The target was an HTH merR-type domain-containing protein from Pseudomonadota.

Target sequence: MLLKVGDLAKRCGLTVRMLHHYDAIGLLTPSARSNSGYRLYDKADIARLHQIQALRASACRWPTSGLSWPIRTFP

Starting minibinder sequence: PSRRERKIAEFRRIIKVFNQVLDAMESGDRRRTNATLRSYARSVGLNISPAAALAVLIRDFERGMAELDAIVDEEEARASGLGNHQ

The two are predicted to dock like this:
Amino acid sequence: MLLKVGDLAKRCGLTVRMLHHYDAIGLLTPSARSNSGYRLYDKADIARLHQIQALRASACRWPTSGLSWPIRTFP
Amino acid sequence: PSRRERKIAEFRRIIKVFNQVLDAMESGDRRRTNATLRSYARSVGLNISPAAALAVLIRDFERGMAELDAIVDEEEARASGLGNHQ
Repeated sequence: MLLKVGDLAKRCGLTVRMLHHYDAIGLLTPSARSNSGYRLYDKADIARLHQIQALRASACRWPTSGLSWPIRTFP
Repeated sequence: PSRRERKIAEFRRIIKVFNQVLDAMESGDRRRTNATLRSYARSVGLNISPAAALAVLIRDFERGMAELDAIVDEEEARASGLGNHQ
């Protein structure tokens, strides 16, 4: 299953601009591109994106909570 | 290297460390996670706990992202002709 950048942004509550930044800096690079050049993201890309956003969010909430990271069993 | 080139290299280094931390956390390797964070802190002149180092890494990352966002805004404004007010 491959998602275009717009579908991924909507699904994850992000802007297309942010996903373009992630690609440009090499933080999240789409697994494929369409023949027309559209970015295509797979399940591993989606999982990586969730990890990125969770880590970024930690700066606002650390150490105010027991919030787990993408490895939620991690105390 | 120029001052600009040094800033670009530093942001690339921050991204590399950010990716290394993500990889270590995904594998459940707490020792590697903490070692990576301490190493980053030392590279910027700090001797602090991994938790504090993570906060520093994220703050440095957010600063770099804001700079990138501003650069893209400037380029889009210049291409449209609306950004000539500066």

All structures and binding effects here were computed, and confirming them would take experiments.

## Design 1: Phe18Gly

Binder Phe18, in helix 1, rested against target Leu27 and Leu55. When it came to Phe18Gly, predicted binding got far worse than for the starting design, which remained the baseline. The complex could not be modelled reliably. Glycine probably left a hydrophobic gap and may also have loosened the helix.

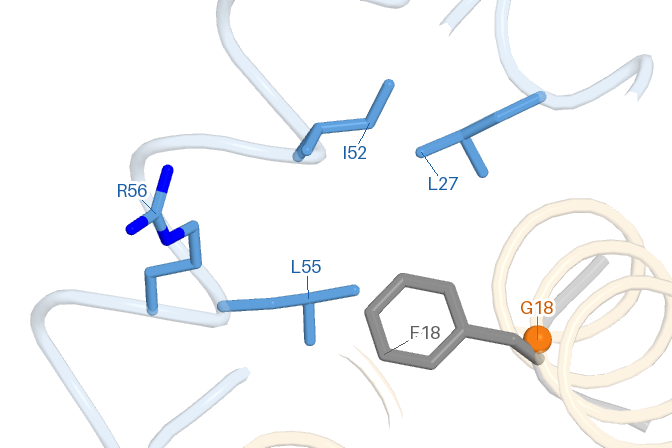
Phe18Gly with target Leu27, Leu55 and Arg56, showing the old side chain in gray, the new residue in orange and the target in blue. Each close-up shows one of several predicted models, with close polar atoms joined by dashes; some don't hold up in repeat predictions, and the text doesn't count them.

## Design 2: Asn19His, Met65Tyr, Leu68Ile

Binder Asn19 hydrogen-bonded to target Arg48. In helix 3, Met65 touched target Met18, His21 and Tyr22, and Leu68 touched His21. The computed verdict on this trio was unfavorable. His19 kept a bond to Arg48, but Tyr65 left Met18 and His21, Ile68 only grazed target Ile25, and binder Asp69 lost a backbone hydrogen bond with target Arg17. Poorer packing around His21 may have contributed.

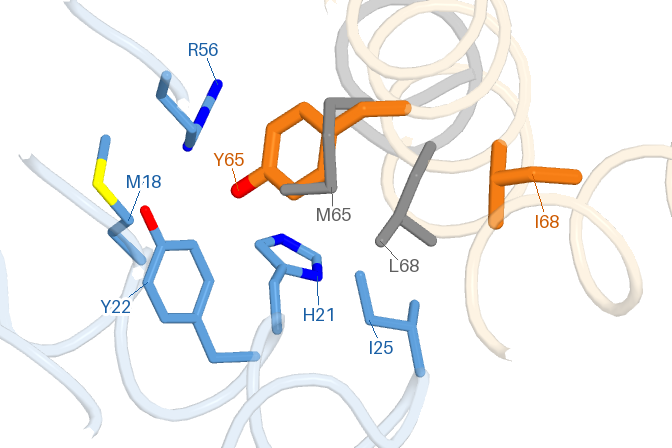
Met65Tyr and Leu68Ile with target Met18, His21, Tyr22 and Ile25.

## Design 3: Leu22Ile, Glu62Asp

Binder Leu22 sat among target Arg48, Gln51, Ile52 and Leu55, while Glu62 formed a salt bridge with target Arg56. Adding both mutations was predicted to weaken binding. Ile22 lost Gln51, and Asp62 kept the bridge. The shorter acid may have reached less comfortably, but the two effects could not be separated.

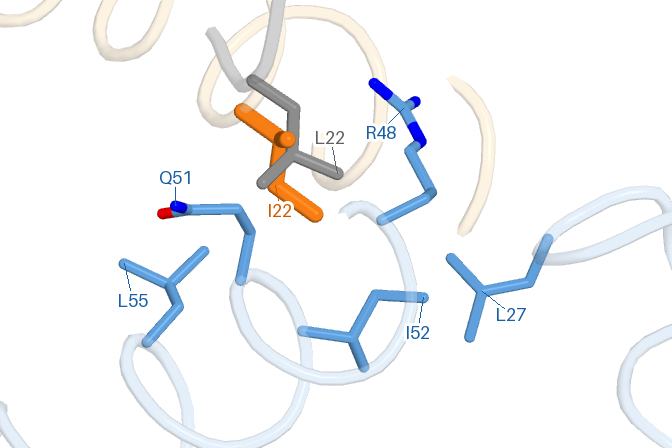
Leu22Ile with target Arg48, Gln51, Ile52 and Leu55.

## Design 4: Glu62Leu

Here binder Glu62, the partner of target Arg56, changed alone. Bearing Glu62Leu, the binder was expected to bind far less strongly. Leu62 touched target Arg56 and Ala59, the binder shifted, and its Leu22 lost target Gln51, Ile52 and Leu55. The charge pair had probably helped hold the binder in position.

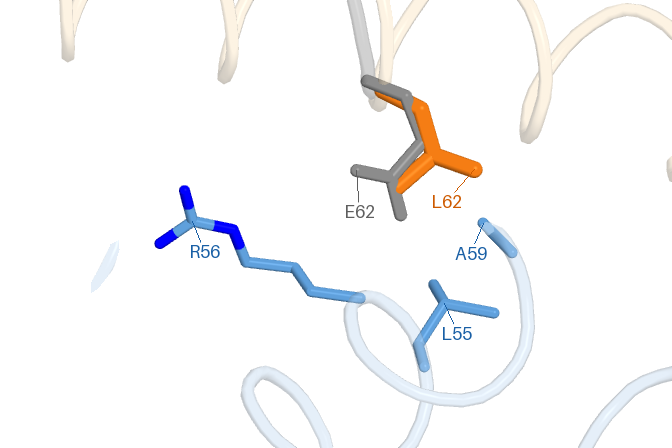
Glu62Leu with target Leu55, Arg56 and Ala59, the old binder overlaid on the new pose.

## Design 5: Val72Ile

Binder Val72, in helix 3, lay against target Arg17 and His21. The Val72Ile variant was predicted to lose affinity. The slightly larger isoleucine touched the same residues, so the contacts did not explain the loss.

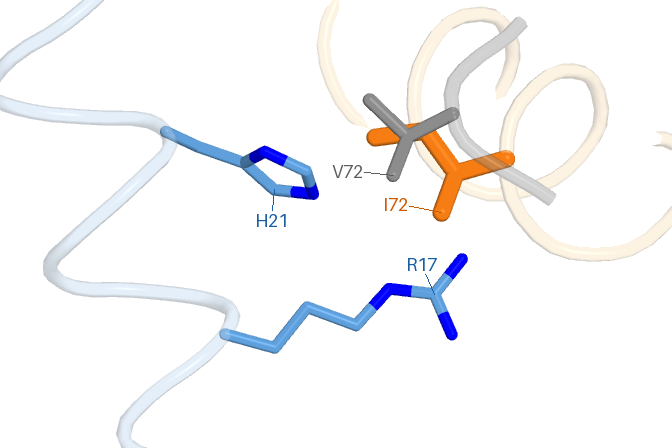
Val72Ile with target Arg17 and His21.

## Design 6: Ile15Ala

Binder Ile15, in helix 1, touched target Ile25. The modelled interaction benefited from Ile15Ala, and this design became the baseline. Ala15 reached both Ile25 and target Leu27. Binder Arg12 gained contact with Ile25, Phe18 met target Arg56, and Asn19 bonded to the Leu27 backbone. A small side chain probably let the helix settle more snugly.

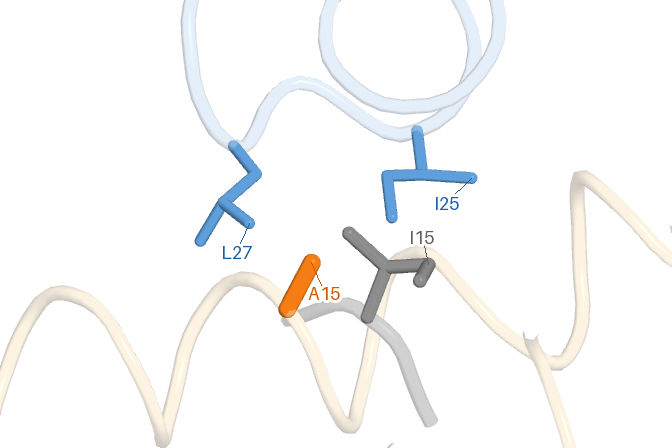
Ile15Ala with target Ile25 and Leu27.

## Design 7: Val72Thr

Binder Val72 now touched only target Arg17. With Val72Thr, predicted binding stayed about where it was, and the baseline stood. Threonine kept that contact, probably because its shape resembles valine's.

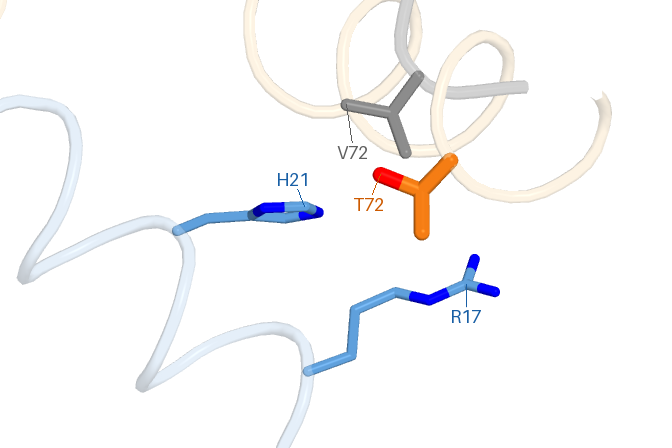
Val72Thr with target Arg17 and His21.

## Design 8: Ala15Lys, Val72Asp

Binder Ala15 contacted target Ile25 and Leu27, and Val72 contacted target Arg17. The computed call on this pair was strongly unfavorable. Asp72 formed a salt bridge with Arg17, but Lys15 traded Leu27 for target Gly26. The binder moved, and its Arg12 and Asn19 lost hydrogen bonds to the target backbone. Crowding by lysine was a plausible cause, though it was not isolated.

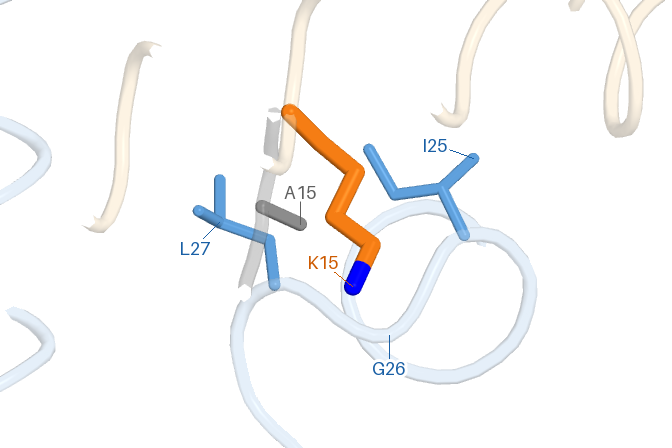
Ala15Lys with target Ile25, Gly26 and Leu27.

## Design 9: Phe11Leu, Leu22Ile

In helix 1, binder Phe11 leaned on target Ile25, and Leu22 on target Arg48, Gln51, Ile52 and Leu55. Adding these mutations was predicted to tighten binding, and both entered the baseline. Each kept its partners, while binder Met65 gained Ile25 and Val72 regained target His21. Better overall packing may have outweighed losses that included the bridge from binder Glu26 to Arg48. Leu22Ile had also appeared in design 3, so its own effect remained unclear.

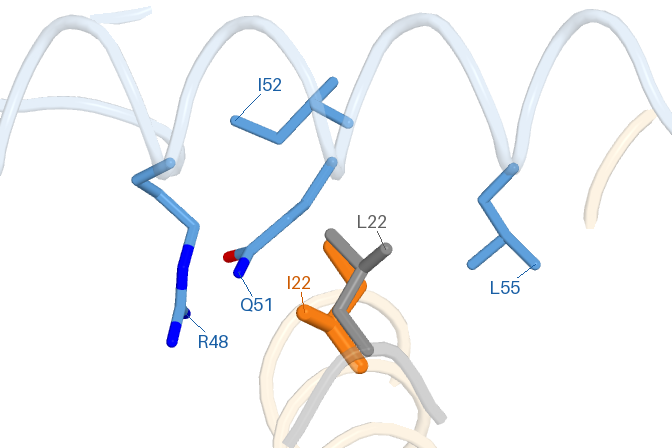
Leu22Ile with target Arg48, Gln51, Ile52 and Leu55.

## Design 10: Arg63Leu

Binder Arg63, in helix 3, had no lasting contact with the target. Bearing Arg63Leu, the binder had about the same predicted affinity, and the mutation was not kept. Leucine found no partner either, suggesting that this position lay outside the interface.

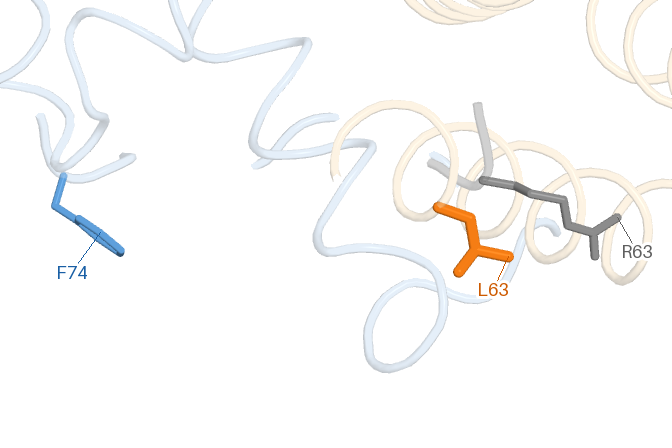
Arg63Leu with target Phe74.

## Design 11: Leu68Phe

Binder Leu68 rested on target His21. The Leu68Phe variant was expected to roughly match the baseline's affinity and was not carried forward. The ring additionally reached target Ala24 and Ile25, but covering more of this surface apparently added little.

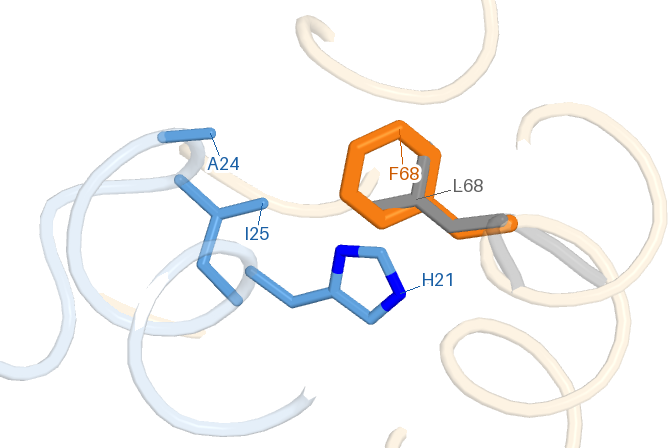
Leu68Phe with target His21, Ala24 and Ile25, the old binder overlaid on the new pose.

## Design 12: Arg12Val

Binder Arg12 hydrogen-bonded to the backbone of target Ala24 and touched Ile25. The modelled interaction was essentially unaffected by Arg12Val, so arginine stayed. Valine kept only the Ile25 contact, suggesting that the hydrogen bond was dispensable.

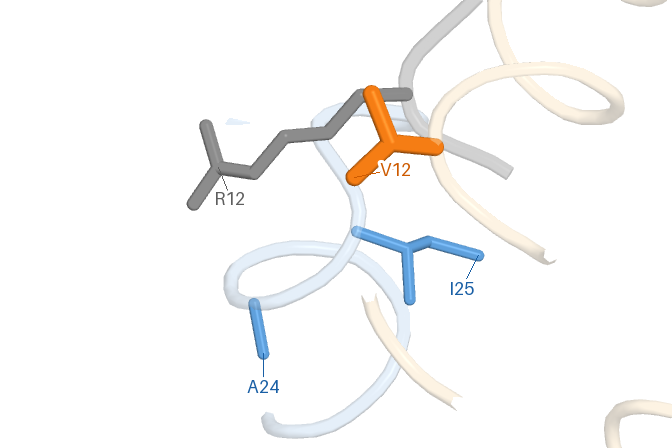
Arg12Val with target Ala24 and Ile25.

## Design 13: Arg4Gln, Asn19Leu, Ala55Val

Binder Arg4 and Ala55 had no persistent target partners, while Asn19 bonded to target Arg48 and the Leu27 backbone. When it came to this trio, predicted binding hardly moved, and the baseline held. Gln4 stayed free, Leu19 lay against Leu27 and Arg48, and Val55 met target Trp62. New hydrophobic packing may have offset the lost hydrogen bonds.

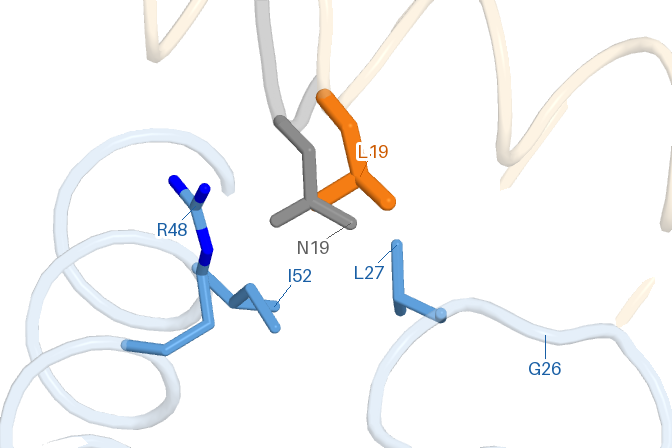
Asn19Leu with target Gly26, Leu27, Arg48 and Ile52.

## Design 14: Phe18Met, Glu26Gln, Asp69Glu

Binder Phe18 touched target Leu27, Leu55 and Arg56, and Glu26 hydrogen-bonded to target Gln51. Binder Asp69 formed a salt bridge with target Arg17 and a hydrogen bond with His21. The computed verdict was favorable, and all three mutations joined the baseline.

Binder Met18 kept Leu27 and Leu55, and Gln26 kept the Gln51 bond. Glu69 retained aspartate's interactions, adding packing against His21 and a backbone hydrogen bond with Arg17. Binder Ile22 and Met25 also gained target Phe74. The longer acid and flexible methionine may have improved the fit, but no single mutation could be credited.

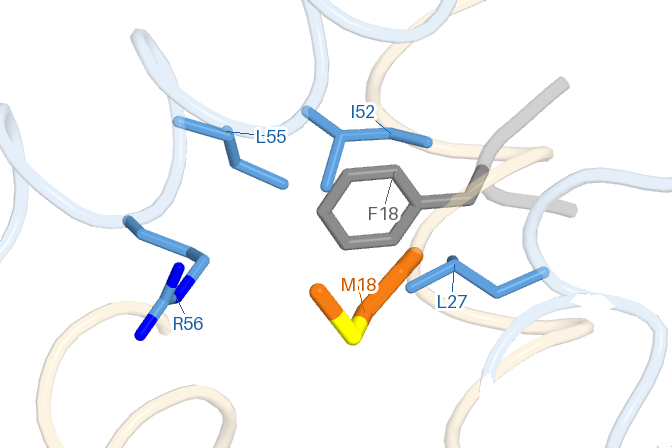
Phe18Met with target Leu27, Ile52, Leu55 and Arg56.

## Design 15: Ala15Lys, Met25Leu

Binder Ala15 sat against target Ile25 and Leu27, and Met25 against target Trp69 and Phe74. Adding this pair was expected to weaken binding. Both positions kept their partners, and Lys15 added target Gly26. However, binder Met18 lost Leu27, and Asn19 lost its bonds to the Gly26 and Leu27 backbone. As in design 8, lysine may have crowded this loop, though again it was not tested alone.

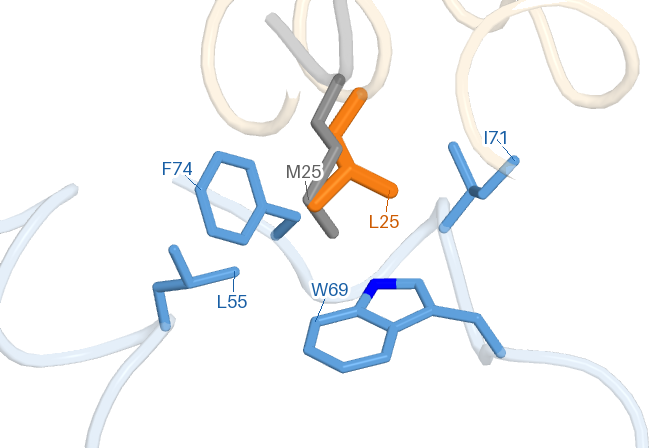
Met25Leu with target Leu55, Trp69, Ile71 and Phe74.

## Design 16: Val72Glu

Binder Val72 touched target Arg17. The Val72Glu variant kept roughly the baseline's predicted affinity and was not adopted. Glu72 formed a salt bridge with Arg17 and a hydrogen bond with target His21, but binder Glu69 and Glu76 lost their own bridges to Arg17. The acids probably competed for one partner.

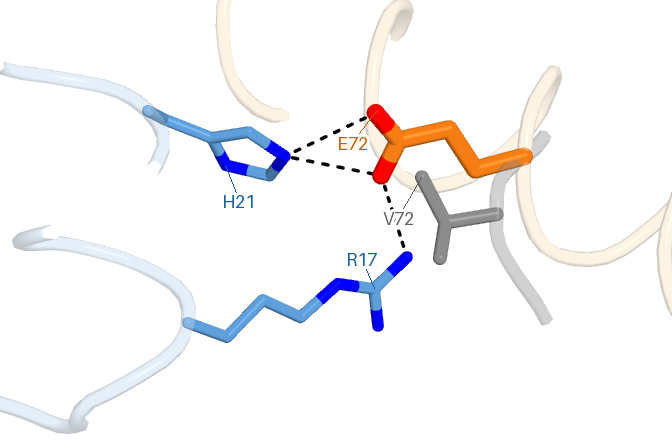
Val72Glu with target Arg17 and His21.

## Design 17: Met65Ile

Binder Met65 spanned target Met18, His21 and Tyr22. The modelled interaction was little affected by Met65Ile, and methionine stayed. Isoleucine touched only target Met18, and the contacts did not reveal why that loss was tolerated.

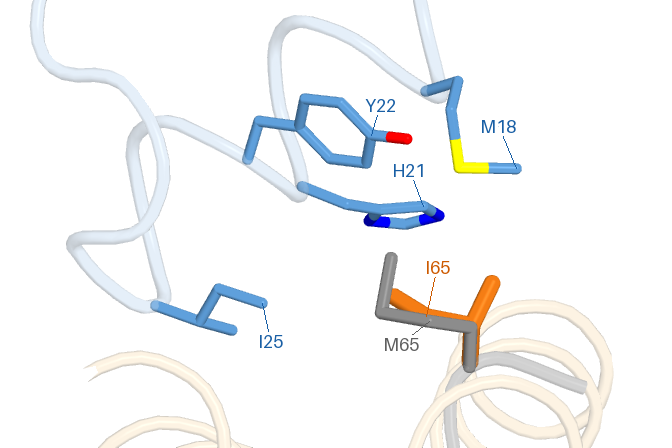
Met65Ile with target Met18, His21, Tyr22 and Ile25.

## What the predictions favored

Design 14 was the best overall, with far better predicted binding than the start and a confidently modelled interface. It carried Phe11Leu, Ile15Ala, Phe18Met, Leu22Ile, Glu26Gln and Asp69Glu.

Final sequence: PSRRERKIAELRRIAKVMNQVIDAMQSGDRRRTNATLRSYARSVGLNISPAAALAVLIRDFERGMAELEAIVDEEEARASGLGNHQ

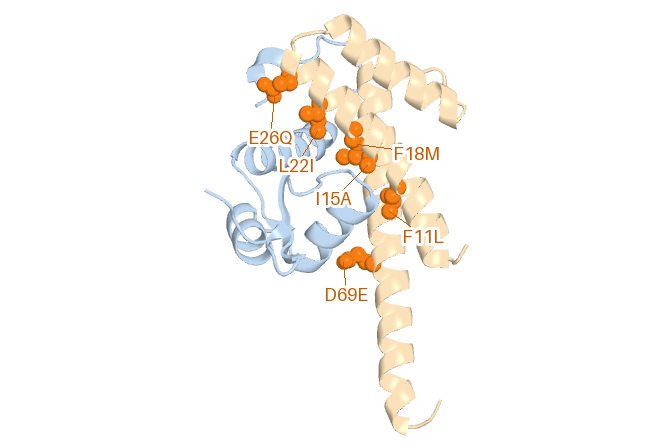
The final complex, with the target in pale blue, the binder in pale orange and the side chains changed from the start as orange spheres.

On binder helix 1, the predictions favored a small residue at 15, beside target Ile25 and Leu27, and substantial hydrophobic side chains at 18 and 22, around target Leu55. On helix 3, they favored glutamate at 62, facing target Arg56. The best design also placed glutamate at 69 against target Arg17 and His21, with nonpolar packing from binder positions 25, 54, 58, 61 and 65.

The changes to avoid were glycine at binder position 18, loss of the charge at 62, isoleucine at 72 and probably lysine at 15. Neither a ring at 68 nor another acid near target Arg17 improved predicted binding.